Researcher: The target is a DUF6711 family protein from Anaerostipes, and the sequence may be only one domain of it.
Target sequence: MSTFFAVEKEEMPTPSSLTWKLQDISPSESGRTQDAKMNKSITAQKRTLSVAWNNPKPSDVSKILKAINKKVYLDVTYHDPMDNKTSTRKFYVGDRTVPFKIWTVDNKRYERLEFELIER
Starting binder, a minibinder of 80 residues: SPEERYIMKNFVFNRILYALVIVGELGIDEALKLAKKMFKGFSKEELEIVAEVLREMYEENKGDPKTQKALIDIAEAILN
Every structure and every binding outcome we discuss is computed by a structure prediction model; no assay has measured any of it. Trial 1 makes three substitutions in the binder's first helix: Leu17Ile/Leu20Met/Glu25Asp. How would you characterise the binding outcome?

Modeller: Unchanged binding, as predicted, so the starting design stays the best design so far. Leu17 lies against the target's Leu65 and Phe100; Ile17 keeps Leu65 but swaps Phe100 for Trp103. Met20 holds the same Trp103 that Leu20 did. Residue 25 is at the margin, where Glu25 lightly touches the target's Pro58 and Ser62 and Asp25 lightly touches Asn107. The likely reason for the tie is that each substitution keeps the character of the side chain: greasy for greasy, acid for acid.

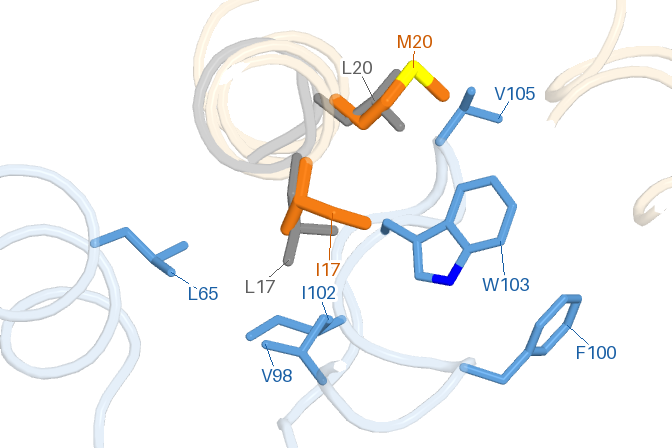
Leu17Ile/Leu20Met near the target's Leu65, Phe100 and Trp103, with the old side chains in gray, the new ones in orange and the target's residues in blue. These views use one predicted model apiece and draw its polar contacts as dashes; the text follows the consensus of the predictions, so the two can differ.

Researcher: Trial 2 goes back to the starting design and makes Leu17Phe/Val21Ile/Met38Leu. The first two are in helix 1, the third in helix 2. Is this something I'd regret ordering, binding-wise?

Modeller: Probably; binding is predicted to get worse, and the best design so far is kept. Phe17 actually reaches more of the target than Leu17 did, adding Val98 and Trp103 to Leu65 and Phe100. Ile21 gives up Leu65 and Phe100 for Trp103 and Tyr110. Leu38 loses Met38's light touch on the target's Asn69, and the binder's unchanged Phe11 loses its contact with Asn69 too. The larger side chains may be crowding the site, but the contacts don't settle which substitution is responsible.

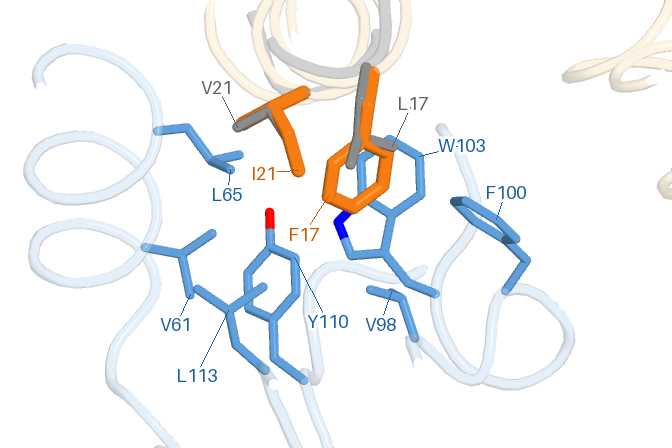
Leu17Phe/Val21Ile beside the target's Leu65, Phe100, Trp103 and Tyr110.

Researcher: Trial 3 is a single substitution in helix 1, Arg15Lys. Does the variant represent an improvement in binding to the target?

Modeller: Yes, a predicted improvement, and Lys15 is carried forward in the new best design so far. Arg15 rests on the target's Asn69, and its side chain hydrogen-bonds to that residue's backbone. Lys15 keeps both contacts, and the binder's own backbone at position 15 now hydrogen-bonds to Asn69 as well. Elsewhere, Val21 gains the target's Tyr110 while Leu20 loses Trp103. Both side chains are positively charged, so charge alone is unlikely to explain the gain; the closer engagement of Asn69 may.

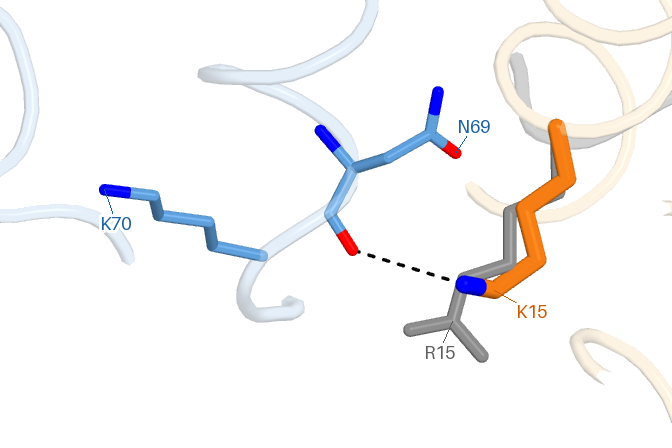
Arg15Lys at the target's Asn69.

Researcher: Trial 4 puts Glu3Pro/Asn10Gln/Tyr18Ala into helix 1. How does binding come out?

Modeller: Severely impaired, according to the prediction, so the Lys15 design remains the best so far. The model no longer settles on a placement for this variant, so there are no new contacts to read. What was at stake is clear enough. Glu3 only brushes the target's Lys46 and Tyr92, but Asn10's side chain hydrogen-bonds to the backbone of Val93 and Gly94, and Tyr18 covers Ser62, Leu65 and Lys66. Alanine is far too small to replace that tyrosine, which may be part of the problem, though the three substitutions can't be separated.

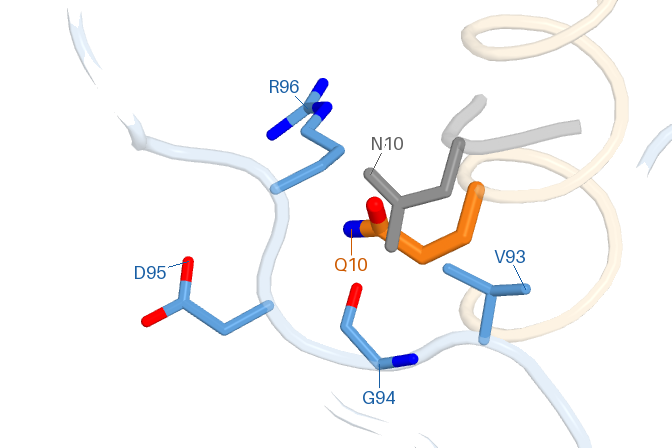
Asn10Gln near the target's Val93 and Gly94.

Researcher: Trial 5 is Glu25Leu alone. Would I regret ordering it, binding-wise?

Modeller: Not really; predicted binding is unchanged, and the best design so far is kept. Glu25 makes only light contact with the target's Pro58, Ser59 and Ser62. Leu25 is just as marginal, grazing Pro58, Ser62 and Asn107. With so little contact before or after, it is plausible that swapping a charge for a greasy side chain has no visible effect here.

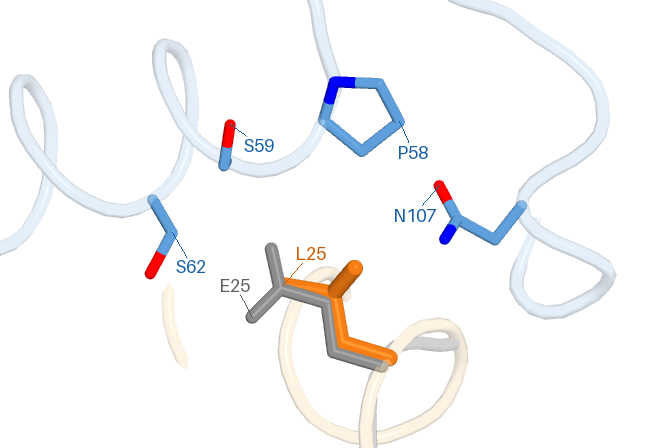
Glu25Leu at the edge of the interface, near the target's Pro58, Ser62 and Asn107.

Researcher: Trial 6 makes Ile7Trp/Leu17Trp/Gly24Ser, all in helix 1. Is that an improvement in binding?

Modeller: No, a large regression in the predictions, so nothing is carried forward. Before the change, Ile7 lies on the target's Tyr92, Leu17 on Leu65 and Phe100, and Gly24 just reaches Thr104. The variant has no dependable predicted placement, so its own contacts can't be described. Tryptophan is much larger than isoleucine or leucine, and two of them may be more than this surface can fit, but the trial doesn't say which one matters.

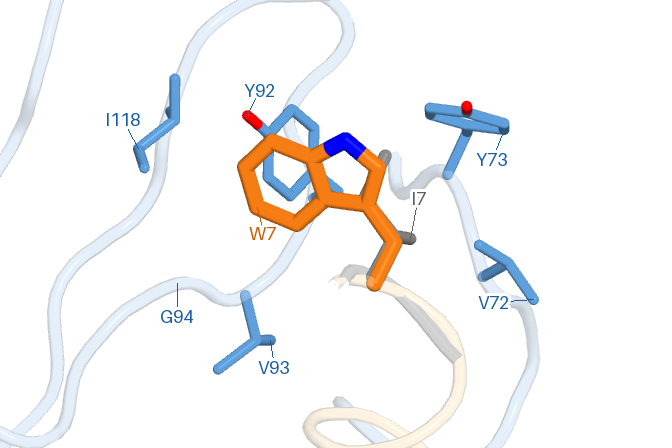
Ile7Trp laid onto the earlier design's pose, near the target's Tyr92.

Researcher: Trial 7 combines Val23Ala/Gly24Asp/Glu25Leu in helix 1 with Asn61Thr in helix 3. Characterise the binding outcome.

Modeller: Improved binding, by prediction, and all four substitutions enter the new best design so far. Where Gly24 only grazed the target's Thr104, Asp24 forms a salt bridge with Arg109 and a hydrogen bond to Tyr110. Leu25 now rests firmly on Pro58, and Thr61 meets Phe100, which Asn61 did not. Residue 23 has no steady contact either way. The binder also shifts, bringing Leu17 to Trp103 and Met57 to Phe100 while Val21 leaves Leu65. An acid facing a basic arginine is a likely contributor, and Glu25Leu alone changed nothing earlier, but the four aren't separated.

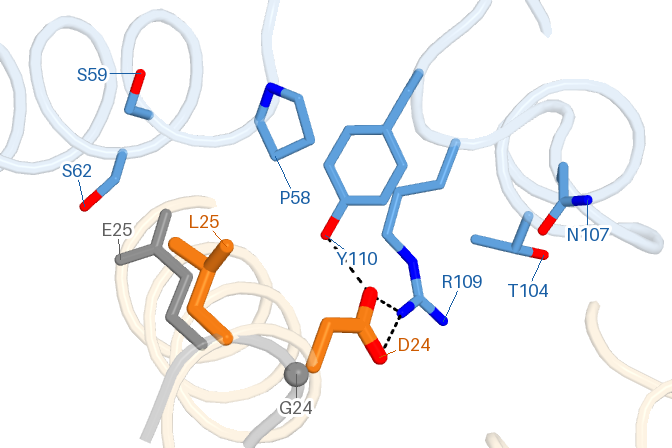
Gly24Asp/Glu25Leu near the target's Pro58, Arg109 and Tyr110.

Researcher: Trial 8 builds on that with Glu3Asn/Tyr6Asp/Phe13Tyr/Val21Ile, again in helix 1. Something I'd regret ordering?

Modeller: Very probably; binding is predicted to get much worse, and the best design so far is unchanged. Glu3 loses its salt bridge with the target's Lys46, leaving Asn3 a light touch on Tyr92. Tyr6 had hydrogen bonds to both the backbone and side chain of Asp95; Asp6 has no steady contact. Tyr13 keeps Arg96 but not Phe100, and Ile21 trades Val61 and Ser62 for Phe100 and Tyr110. The pose shifts, and Asp24 loses its hydrogen bond to Tyr110. Placing one acid near another, Asp6 by Asp95, is a plausible cause among several.

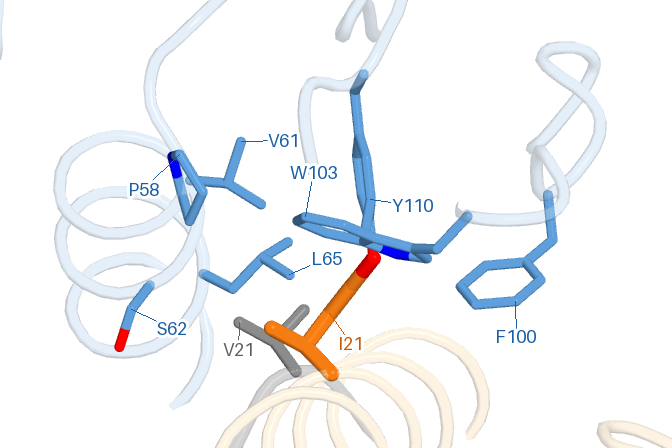
Val21Ile among the target's Val61, Ser62, Phe100, Trp103 and Tyr110.

Researcher: Trial 9 is Glu3Gln/Leu17Met/Asp24Met. Does it represent an improvement?

Modeller: No, a marked regression in predicted binding; the best design so far stays. Gln3 has no charge to pair with the target's Lys46 and only brushes Tyr92. Met17 keeps Phe100 and picks up Ile102 but drops Leu65 and Trp103. Met24 lies on Pro58 and Tyr110, without the salt bridge to Arg109 or the hydrogen bond to Tyr110 that Asp24 made. Two charge pairs vanish together, which probably hurts, though the change at 17 may contribute.

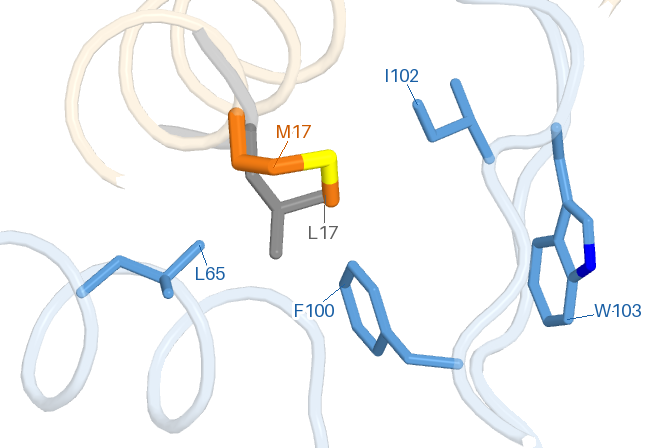
Leu17Met beside the target's Leu65, Phe100, Ile102 and Trp103.

Researcher: Trial 10 changes one residue, Asp24Glu. What is the binding outcome?

Modeller: Strongly impaired binding, the model predicts, so Asp24 stays in the best design so far. Glu24 carries the same charge, yet it only grazes the target's Tyr110, and both the salt bridge with Arg109 and the hydrogen bond are gone. Contacts fade elsewhere too: Leu17 with Trp103, Tyr18 with Ser62 and Met57 with Phe100. Because nothing else was changed, the loss traces to this substitution. The longer side chain seems not to fit where the shorter one does.

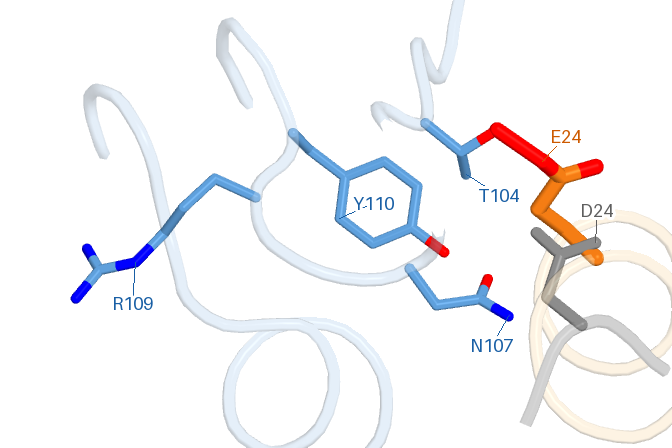
Asp24Glu opposite the target's Arg109 and Tyr110.

Researcher: Trial 11 pairs Tyr6Thr/Phe11Leu in helix 1 with Met57Gln in helix 3. Would I regret this one?

Modeller: Most likely; predicted binding falls sharply, and the best design so far is kept. No reliable placement emerges for the variant. In the parent, Tyr6 hydrogen-bonds to the target's Asp95, Phe11 covers Asn69, Lys71 and Val72, and Met57 lies on Phe100. Threonine and leucine both lack an aromatic ring, so a loss of broad contact surface is a reasonable suspicion, shared among three substitutions.

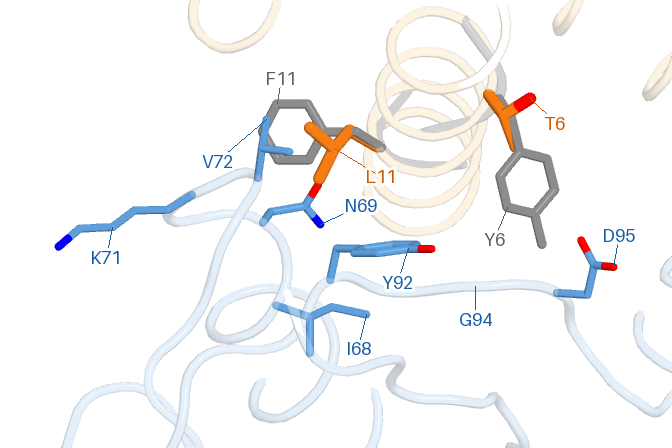
Tyr6Thr/Phe11Leu laid onto the earlier design's pose, near the target's Asn69, Lys71, Val72 and Asp95.

Researcher: Trial 12 is Phe11Asp/Asn14Gln/Ile22Leu in helix 1, plus Asp64Ser in a loop. Is it a step forward in binding?

Modeller: No, a large step back by prediction, and none of it is kept. Again the model finds no trustworthy pose. Phe11 was covering the target's Asn69, Lys71 and Val72, while Asn14 lay on Ile68 with its backbone hydrogen-bonded to Asn69. Ile22 and Asp64 had only light contacts, with Ser62 and with Thr104 and Val105. Replacing a large aromatic with a small charged residue at 11 looks the most drastic change, but that is an inference, not something the trial isolates.

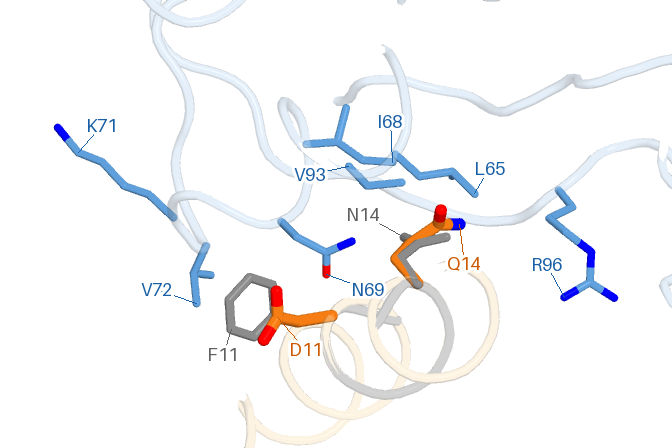
Phe11Asp/Asn14Gln laid onto the earlier design's pose, near the target's Ile68, Asn69, Lys71 and Val72.

Researcher: Trial 13 makes Tyr18Val/Asp24Asn/Leu25Phe in helix 1. How would you characterise binding?

Modeller: Much impaired in the predictions; the best design so far doesn't change. Val18 touches the target's Leu65 and Asn69 but loses Ser62 and Lys66. Asn24 finds new partners, lying on Val105 and hydrogen-bonding to the backbone of Asn107, but gives up Arg109 and Tyr110. Phe25 keeps Pro58 and adds Tyr110. Lys15 also loses its side-chain hydrogen bond to Asn69's backbone. Asparagine has no charge to offer Arg109, a likely part of the loss alongside the smaller residue at 18.

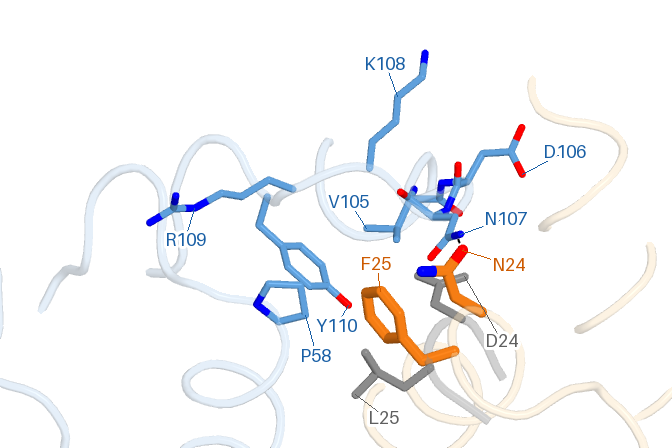
Asp24Asn/Leu25Phe near the target's Pro58, Val105, Asn107, Arg109 and Tyr110.

Researcher: Trial 14 is Tyr18Trp/Ala19Leu/Leu26Glu, also in helix 1. Regrettable, binding-wise?

Modeller: No, it is predicted to improve binding, and all three substitutions join the new best design so far. Trp18 keeps Tyr18's contacts with the target's Ser62, Leu65 and Lys66, adds Asn69, and hydrogen-bonds to both the backbone and side chain of Ser62. Positions 19 and 26 have no steady target contact before or after. There is a cost: Leu17, Met57 and Thr61 all let go of Phe100. The larger aromatic at 18 is the likeliest source of the gain, though the other two can't be excluded.

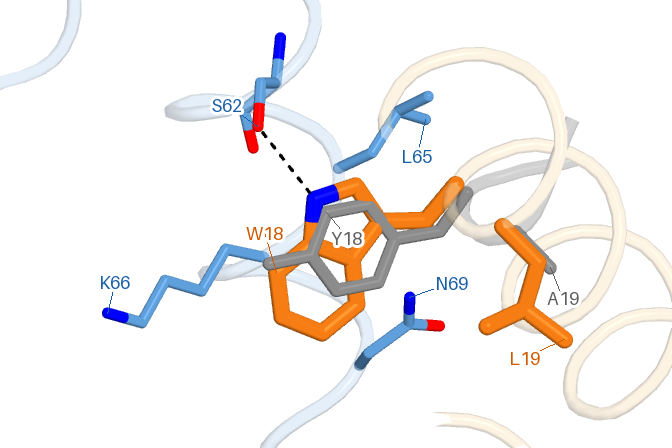
Tyr18Trp/Ala19Leu near the target's Ser62, Leu65, Lys66 and Asn69.

Researcher: Trial 15 makes Asn10Val/Phe11Val/Leu17Asp in helix 1 and Asp64Glu in the loop. Does binding improve?

Modeller: No, it regresses heavily in the model's view, so the Trp18 design remains the best so far. The variant has no settled pose. Its parent uses Asn10 to hydrogen-bond to the backbone of the target's Val93, Phe11 to cover Asn69, Lys71 and Val72, and Leu17 to meet Leu65 and Trp103. Asp64 lies on Thr104, with the like charge of Asp106 nearby. A charged residue at 17 would face greasy neighbours, a plausible fault, but it is one of four changes.

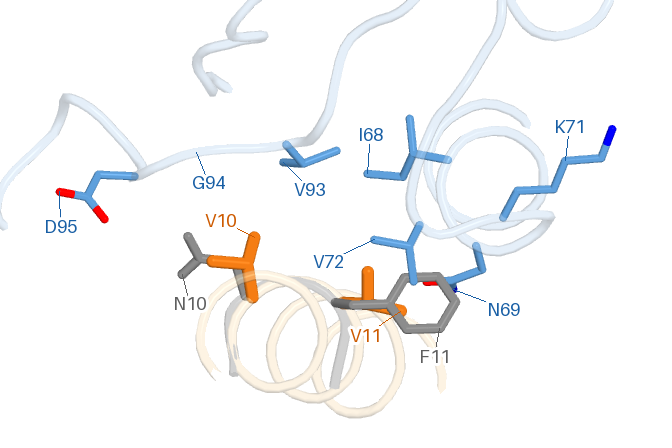
Asn10Val/Phe11Val laid onto the earlier design's pose, near the target's Asn69, Lys71, Val72 and Val93.

Researcher: Trial 16 is Phe11Tyr/Leu17Ile, with Asp64Asn in the loop. What happens to binding?

Modeller: Badly impaired, again as a prediction, and the best design so far is retained. The edited sites alone don't explain it. Tyr11 keeps every contact of Phe11 and adds a side-chain hydrogen bond to the backbone of the target's Asn69. Ile17 keeps Leu65 but trades Trp103 for Ile102, and Asn64 only grazes Thr104. The clearer damage is at unchanged residues: Trp18 loses its packing on Ser62 and its hydrogen bond to that residue's backbone, and Asp24 loses the salt bridge with Arg109.

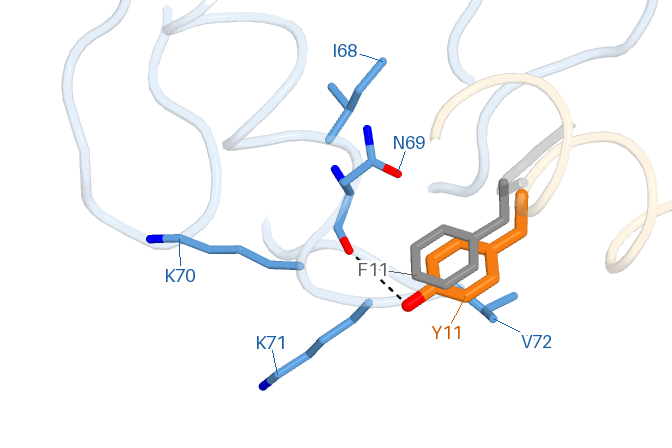
Phe11Tyr at the target's Asn69, Lys71 and Val72.

Researcher: Trial 17 makes Ile7Trp/Phe13Tyr/Leu17Asn in helix 1. Would I regret ordering it?

Modeller: Very likely; binding is predicted to be far worse, and the best design so far stands. No convincing pose is found. The parent has Ile7 on the target's Tyr92, Phe13 on Arg96 and Leu17 on Leu65 and Trp103. Polar asparagine is a poor match for the greasy surroundings of position 17, and tryptophan is bulky at 7; either could contribute, and the trial can't apportion the loss.

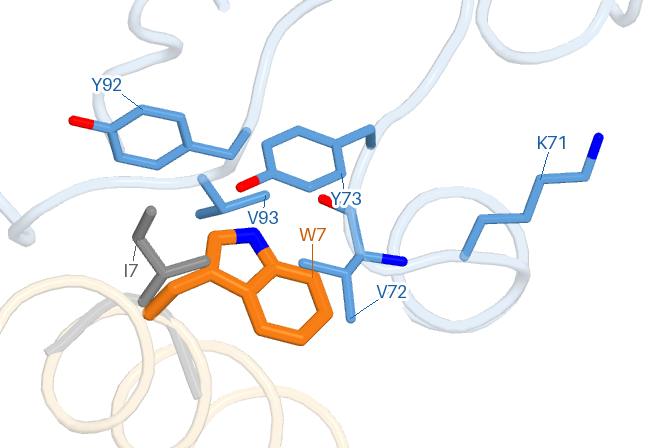
Ile7Trp laid onto the earlier design's pose, near the target's Tyr92.

Researcher: Which design is the best overall, then?

Modeller: The one from trial 14, predicted to bind far better than the start. It carries Arg15Lys, Tyr18Trp, Ala19Leu, Val23Ala, Gly24Asp, Glu25Leu, Leu26Glu and Asn61Thr.
Final sequence: SPEERYIMKNFVFNKILWLLVIADLEGIDEALKLAKKMFKGFSKEELEIVAEVLREMYEETKGDPKTQKALIDIAEAILN

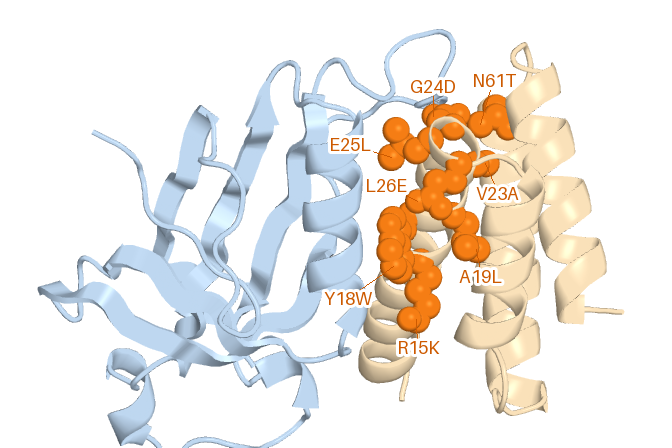
The whole final complex, with the target in pale blue, the binder in pale orange and the side chains that differ from the start as orange spheres.

Researcher: What does this target want from a binder?

Modeller: The predictions favor one helix carrying most of the interface. The firmest lessons come from single substitutions: lysine over arginine at 15, beside the target's Asn69, and aspartate over glutamate at 24, facing Arg109 and Tyr110. Asparagine and methionine at 24 also appear only in losing combinations.

The rest keeps some doubt, because those edits came in groups. At 18, a large aromatic is favored, tryptophan above tyrosine, over Ser62, Leu65 and Lys66. Keep tyrosine at 6 for Asp95, asparagine at 10 for the backbone near Val93, and phenylalanine at 11; even tyrosine at 11 came with a large loss. At 7, isoleucine suits Tyr92, and both groups with tryptophan there failed in the model. At 17, stay with leucine: isoleucine was tolerated once but not in a later group, and larger, polar or charged replacements all sat in losing sets. Position 25 is forgiving, and leucine is a reasonable choice there.

So the predictions advise against extra bulk at 7 and 17, a lost or misplaced charge at 24, and small or charged residues where an aromatic covers the target.